# Substitutions in a minibinder against restriction endonuclease subunit S

The target is restriction endonuclease subunit S from Pseudomonadota.

Target sequence: MSSSTTKRLTTRLRFPEFRDVPNWYERKLGDIFGERSEKGFPDKTVLSATQDKGVIPYNLLEKSVIRDNQNLVGYKLVRQGDFVISLRSFEGGFEYSEYEGIISPAYVILFNKEDINKDFFKHLFKSDFFISSIVGLLNNNLRDGKSISYNQAKTLNLLVPGMDEQRAVADCINSVNELIAAESEKLEALKDQKRGLMQQLFPVASEN

Starting binder sequence: SSPYVNPDAMVEDGYLYLGNFSYPAEEVSPNIYRAKLDDGKYVYVLRVKEGDNTYYVVMEDAESEEYAIEKLKEYLQ

In silico complex, binder last:
């Protein structure tokens, strides 16, 4: 959109109010995020990493099972606002946690070492650009289902703008997500209406 | 019954962590661990160190412990 977009390959669209602001900065992930590996909180809520809902309490899974004799003291602390590395597929990215709890020590937990816009990074870590950089870092090993360590993750190069631009980008994407959610609700309401009409306009098994 | 890499698996301090669950684990061969699952079946897990990374190869429903150990060692070949 901007007439100055031809000077860089990293973004094709930039909001007009940032046209004269310096371009996004290359930052190492490890300069922005540290690793959380605190253990010994067996009484906190057990969390599960999901690709579609992020990190959520395990008991909210449809088929969750409570089991005795779990070694919860060995689980890692997750604080609200942390990111969890879950790499079951190349399309997974990093998962965001809105919840405090504990999770399997098999996962890598990231906390921000500096002020950031959490929603911006939540979207950044799900972008094709970011996921492609993970694949490049790990060569062929991600295709075999291998995980990424913090020592590998910290070397990733991120392109990050200033805080005001982080907020503007995040707000834009969030607004689109809100529109998508509203249209989905409208679609479901229409499906319900159609189902009701089908049930009332056509004969059905009336055993009940 | 084929070995596969599982990014959600980890062995630490005498436990196998698999998914959202943990199981007492025993090292039955160098870097190969055995754990008994809830259904009474055994799972075998090979810990592999590759550079600075560690990853885990899981084998479920093996015919025997000897077979599982043999197959997991072949994975390193």
């Amino acid at each position: 959109m901007s007439s100055s977009t031809t000077k860089r390959l990293t973004t094709r669209l930039r909001f007009p109010e940032f046209r004269d602001v310096p371009n996004w900065y290359e930052r190492k992930l490890g300069d922005i995020f540290g690793e959380r590996s605190e253990k010994g909180f067996p009484d906190k809520t057990v969390l599960s990493a999901t690709q579609d809902k992020g990190v959520i309490p395990y008991n909210l899974l449809e088929k969750s099972v409570i089991r005795d004799n779990q070694n919860l003291v060995g689980y890692k602390l997750v604080r609200q606002g942390d990111f969890v590395i879950s790499l079951r597929s190349f399309e997974g990215g990093f998962e965001y946690s809105e919840y405090e709890g504990i999770i399997s020590p098999a996962y890598v937990i990231l906390f921000n070492k500096e002020d950031i816009n959490k929603d911006f990074f939540k979207h950044l870590f799900k972008s094709d650009f970011f996921i492609s950089s993970i694949v490049g870092l790990l060569n062929n090993n991600l295709r075999d289902g291998k995980s990424i360590s913090y020592n590998q993750a910290k070397t990733l190069n991120l392109l990050v703008p200033g805080m005001d631009e982080q907020r503007a980008v995040a707000d834009c994407i969030n607004s689109v997500n809100e529109l998508i959610a509203a249209e989905s609700e409208k679609l479901e309401a229409l499906k319900d209406q159609k189902r009701g009409l089908m049930q009332q306009l056509f004969p059905v098994a009336s055993e009940n | 019954s084929s070995p596969y890499v599982n990014p959600d698996a980890m062995v630490e301090d005498g436990y196998l962590y698999l998914g959202n669950f943990s199981y007492p684990a025993e090292e039955v061969s160098p870097n190969i661990y055995r754990a008994k699952l809830d259904d009474g079946k055994y799972v075998y897990v090979l810990r592999v160190k590759e550079g600075d990374n560690t990853y885990y190869v899981v084998m479920e429903d093996a015919e025997s412990e000897e077979y599982a150990i043999e197959k997991l060692k072949e994975y390193l070949q």

Every structure here, and every gain, loss or lack of change, is computed rather than measured.

## A9F + Y17K + N20E

How does A9F + Y17K + N20E fare? It scores far below the starting design, our first parent, and has no reliable modelled complex. On the parent's second strand, Y17 hydrogen-bonds to target N71 and rests against Y75 and P105, while loop residue N20 hydrogen-bonds to target S48. Charged replacements may suit these neutral partners poorly, though enlarging binder A9 could also hurt.

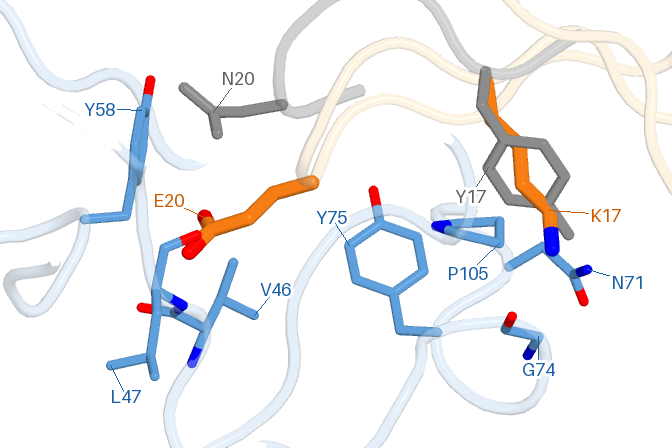
N20E and Y17K overlaid on the parent's pose near target Y58, N71 and Y75, with old side chains gray, new ones orange and target residues blue. Each close-up shows one of several predicted models, with close polar atoms joined by dashes; the text goes by what most predictions agree on, which may be fewer bonds.

## Y15A + F21Y + S22P

What does Y15A + F21Y + S22P do? It ranks much lower, with its placement uncertain. On the binder's third strand, S22 hydrogen-bonds to target Q70 and N71. Proline lacks both a hydroxyl and a backbone NH, so it plausibly disrupts this pairing. The mutant also removes the Y15 ring beside target N71 and makes binder F21 more polar.

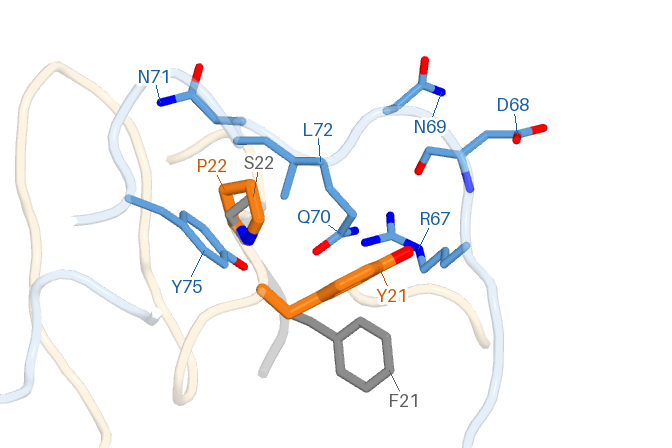
F21Y and S22P overlaid on the parent's pose near target R67, Q70 and N71.

## P7H + A9G + E12K

Does P7H + A9G + E12K help? It is expected to be a far weaker binder, and no dependable pose emerges. The parent's P7 lies against target R88, G145 and S147, and its E12 forms a salt bridge with target K39. Lysine would likely repel K39, while the other substitutions may loosen the binder's loop.

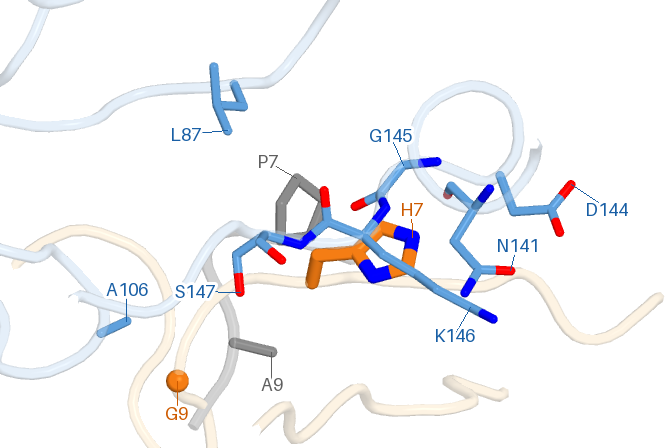
P7H and A9G overlaid on the parent's pose near target A106, G145 and S147.

## V5A + N20S + S22V

Where does V5A + N20S + S22V land? It scores below the parent. Binder A5 still touches target G145 but loses K146, and S20 gives up the hydrogen bond to target S48. V22 leans on target N71 and Y75 without serine's hydrogen bonds, and Y17 also loses its bond to N71. A new backbone bond from binder T54 to target S147 apparently cannot compensate.

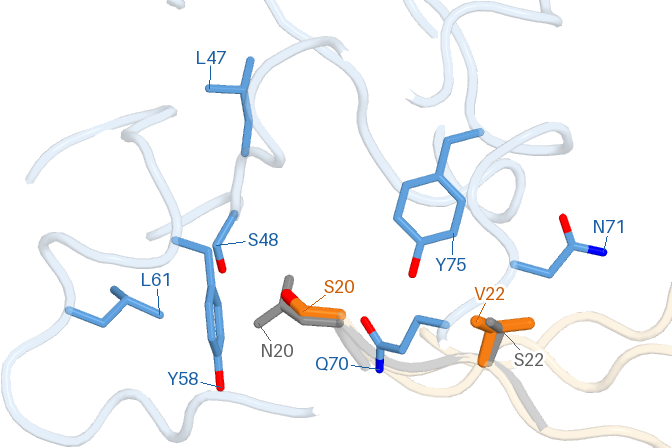
N20S and S22V with target S48, Y58, N71 and Y75.

## D8I + D38P

What happens when D8I + D38P replaces two loop aspartates? The mutant is predicted to bind more tightly and becomes the parent. I8 stays against target Y107 but loses the hydrogen bond to it and the salt bridge to R88. P38 gives up a salt bridge to target R67.

Those losses do not explain the gain. The benefit may be indirect, since binder F21 now reaches target L60 and S22 gains hydrogen bonds to target Y75.

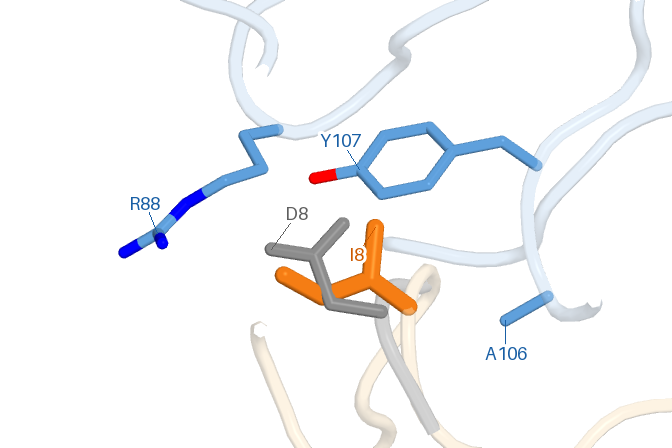
D8I with target R88, A106 and Y107.

## V5T + Y15D + S22N

Is V5T + Y15D + S22N an improvement? It is predicted to weaken binding sharply, leaving the pose in doubt. Asparagine may be too long for the hydrogen bonds that binder S22 makes with target Q70, N71 and Y75. Y15D also swaps a ring for a charge beside target N71, and V5T adds polarity near target K146.

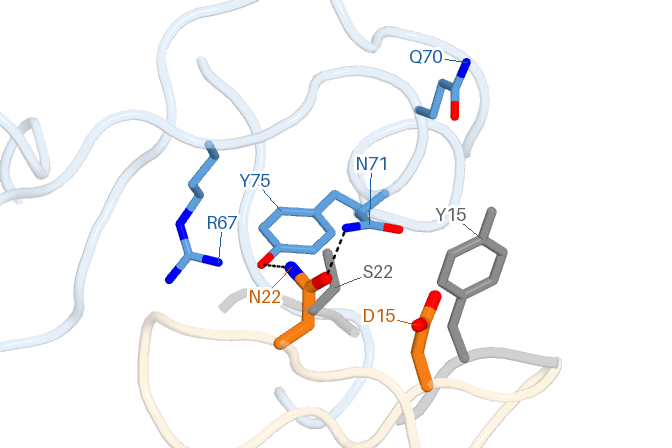
S22N and Y15D with target Q70, N71 and Y75.

## I8F + S22L

How does I8F + S22L compare? It ranks far lower and cannot be placed reliably. Leucine has no hydroxyl to continue serine's side-chain bonds, a likely cost shared with the earlier valine and proline. Binder F8 might also crowd target Y107.

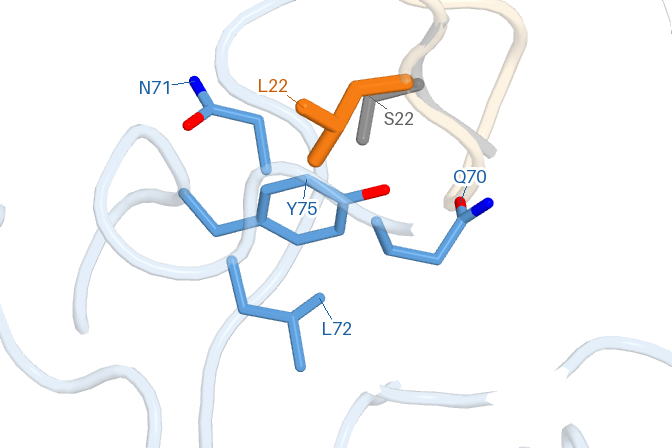
S22L overlaid on the parent's pose near target Q70, N71 and Y75.

## G19A + N20S

What follows from G19A + N20S, neighbors in a binder loop? Binding is predicted to be much weaker, with no trustworthy pose. G19 only grazes target S104, but glycine may allow a turn that alanine resists. Serine may also fall short of target S48, as in the earlier N20S mutant.

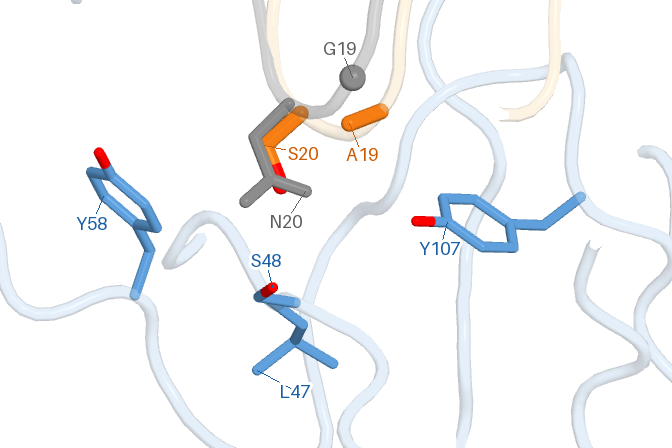
N20S and G19A with target L47, S48 and Y58.

## A9F + F21I

Does A9F + F21I change the ranking? It ranks lower. F9 finds no lasting partner. Binder F21 touches target Y58, L60, K63, V65 and Q70, whereas I21 keeps only V65. Hydrogen bonds from N20 to target S48 and from the S22 side chain to target Y75 also disappear, which may outweigh a new backbone bond from G19 to target S104.

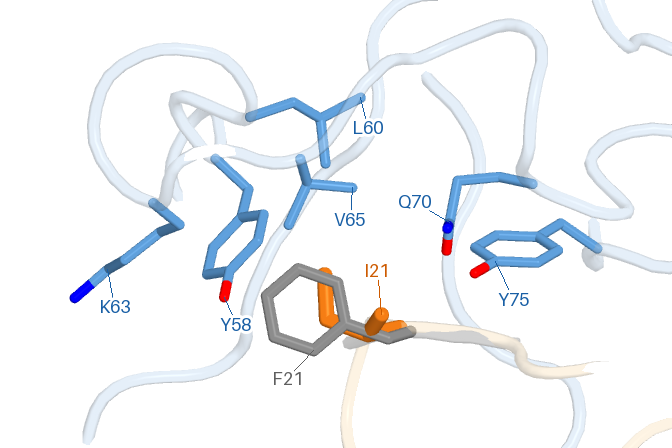
F21I with target Y58, L60, V65 and Q70.

## Y17N + G19W + F21Y

What about Y17N + G19W + F21Y? This mutant scores far below the parent and lacks a convincing pose. Asparagine removes the binder ring lying on target Y75 and P105, tryptophan puts great bulk into the loop, and tyrosine adds a hydroxyl near a largely hydrophobic patch. Any of these could be responsible.

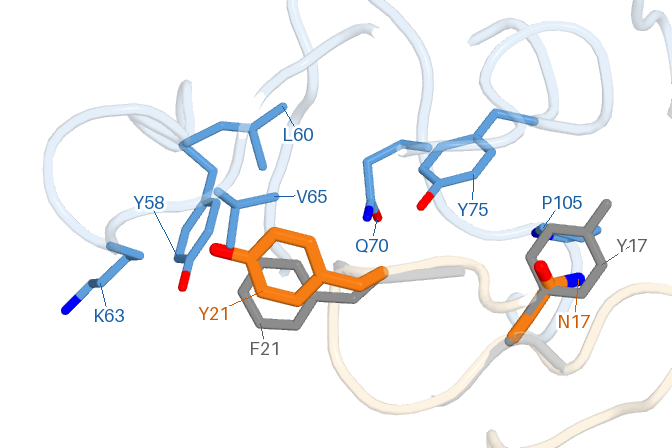
F21Y and Y17N overlaid on the parent's pose near target Y58, V65, Y75 and P105.

## N20K + E50F

How does the binder take N20K + E50F? It is predicted to bind far more weakly, in an uncertain position. Lysine is probably too long for asparagine's place against target S48 and Y58. On the binder's sixth strand, phenylalanine cannot keep the salt bridge from E50 to target K146.

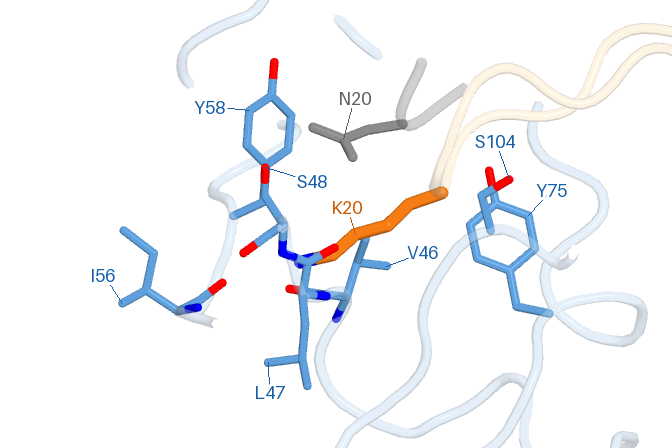
N20K overlaid on the parent's pose near target S48, Y58 and Y75.

## I8K + E12F

What is the effect of I8K + E12F? It ranks much lower, without a dependable complex. Lysine replaces a hydrophobic contact with target Y107 and may be repelled by nearby R88. On the binder's first strand, E12F removes the charge that pairs with target K39.

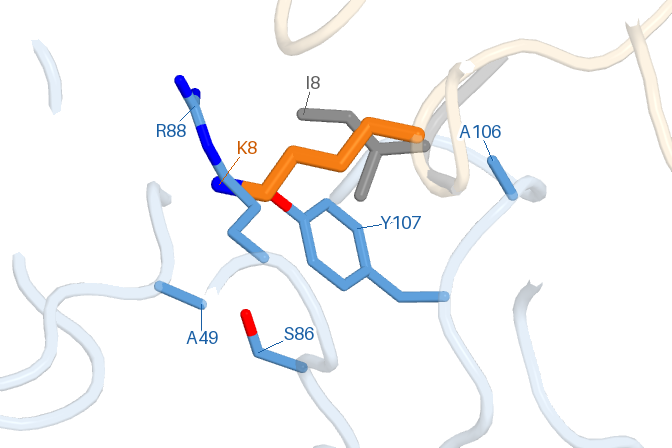
I8K overlaid on the parent's pose near target S86, R88 and Y107.

## I8K + T54I

And I8K + T54I? It also scores far below the parent, with its pose unresolved. Binder E12 is intact this time, and T54 only brushes target S147. That adds to the suspicion of lysine near target R88, although I8K is never tested alone.

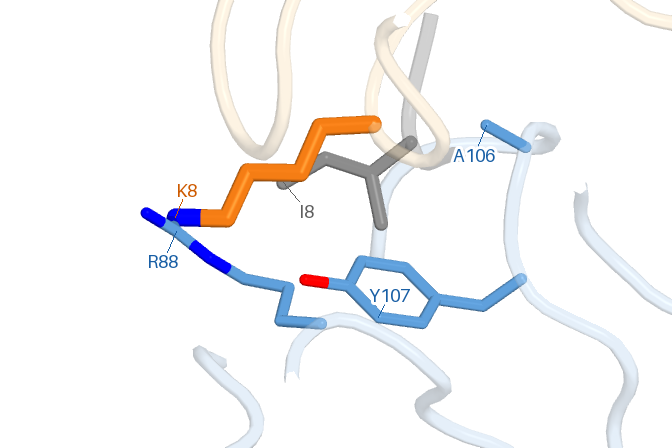
I8K overlaid on the parent's pose near target R88, A106 and Y107.

## E12K + E50Q + Y55F

Where does E12K + E50Q + Y55F rank? Far lower, and its placement is unreliable. It removes the binder acids paired with target K39 and K146, reversing one charge, so poorer electrostatics is a reasonable explanation. Y55F retains the ring that lies against K146 in the parent but drops its hydroxyl.

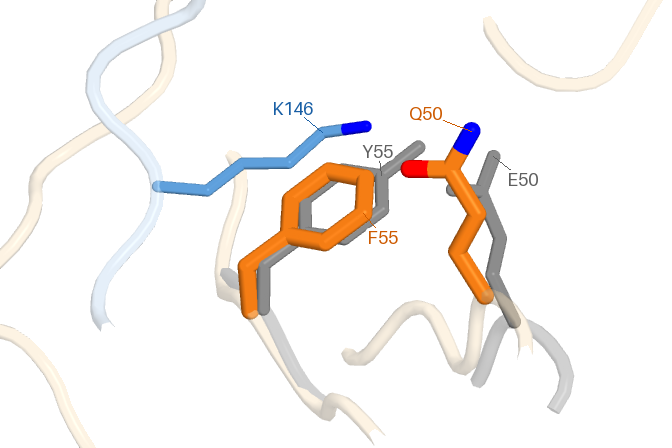
Y55F and E50Q overlaid on the parent's pose near target K146.

## S2E + I8D + F21L

What does S2E + I8D + F21L bring? It is expected to be a stronger binder and replaces the parent. Restoring D8 recovers the salt bridge with target R88 while keeping contact with Y107. L21 touches only target V65 and Q70, yet neighboring S22 gains a side-chain hydrogen bond to Q70. Binder loop position 2 has no persistent contact before or after. The charge pair and a better-seated strand may both contribute, but their effects cannot be separated.

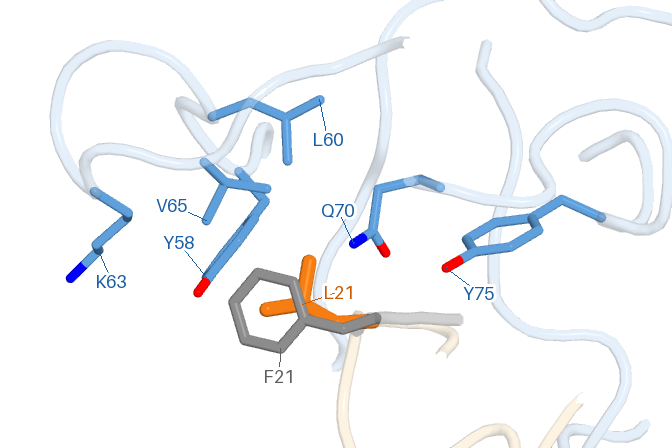
F21L with target Y58, L60, V65 and Q70.

## What this target wants from a binder

That last mutant is the best overall. It carries S2E + F21L + D38P relative to the starting design, ranks far higher than that design and has a confidently predicted interface.

Final binder sequence: SEPYVNPDAMVEDGYLYLGNLSYPAEEVSPNIYRAKLPDGKYVYVLRVKEGDNTYYVVMEDAESEEYAIEKLKEYLQ

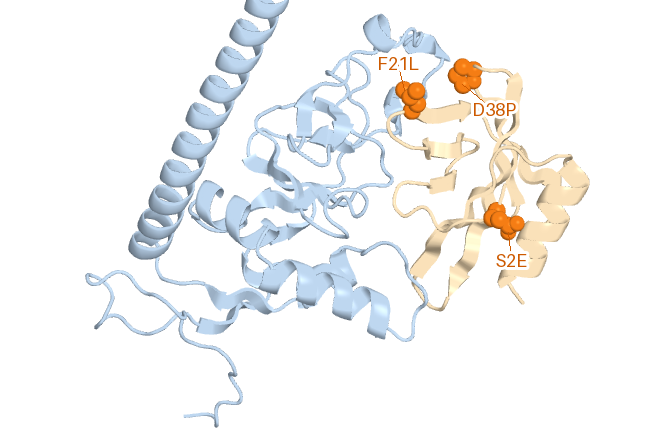
The final complex, with the target pale blue, the binder pale orange and side chains that differ from the start as orange spheres.

The predictions favor a precise polar fit around the binder's second and third strands. Y17 offers a ring to target Y75 and P105 and a hydrogen bond to N71. N20 bonds to target S48 and Y75, and the small S22 links to target Q70, N71 and Y75. Between them, position 21 suits a hydrophobic side chain against target V65. Leucine and phenylalanine both appear in improved designs, whereas isoleucine and tyrosine appear only in lower-ranked ones.

They also favor binder acids at positions 8 and 12, facing target R88 and K39. Not every salt bridge is needed, however: isoleucine is tolerated at 8, D38 is gone, and E50 ends up near the like-charged target D144. Binder V5, P7, M10, Y15 and Y55 supply the surrounding packing.

The predictions argue against lysine at binder positions 8 or 12, added bulk at G19, and replacing Y17, N20 or S22. Because every mutant combines substitutions, each of these preferences remains an inference.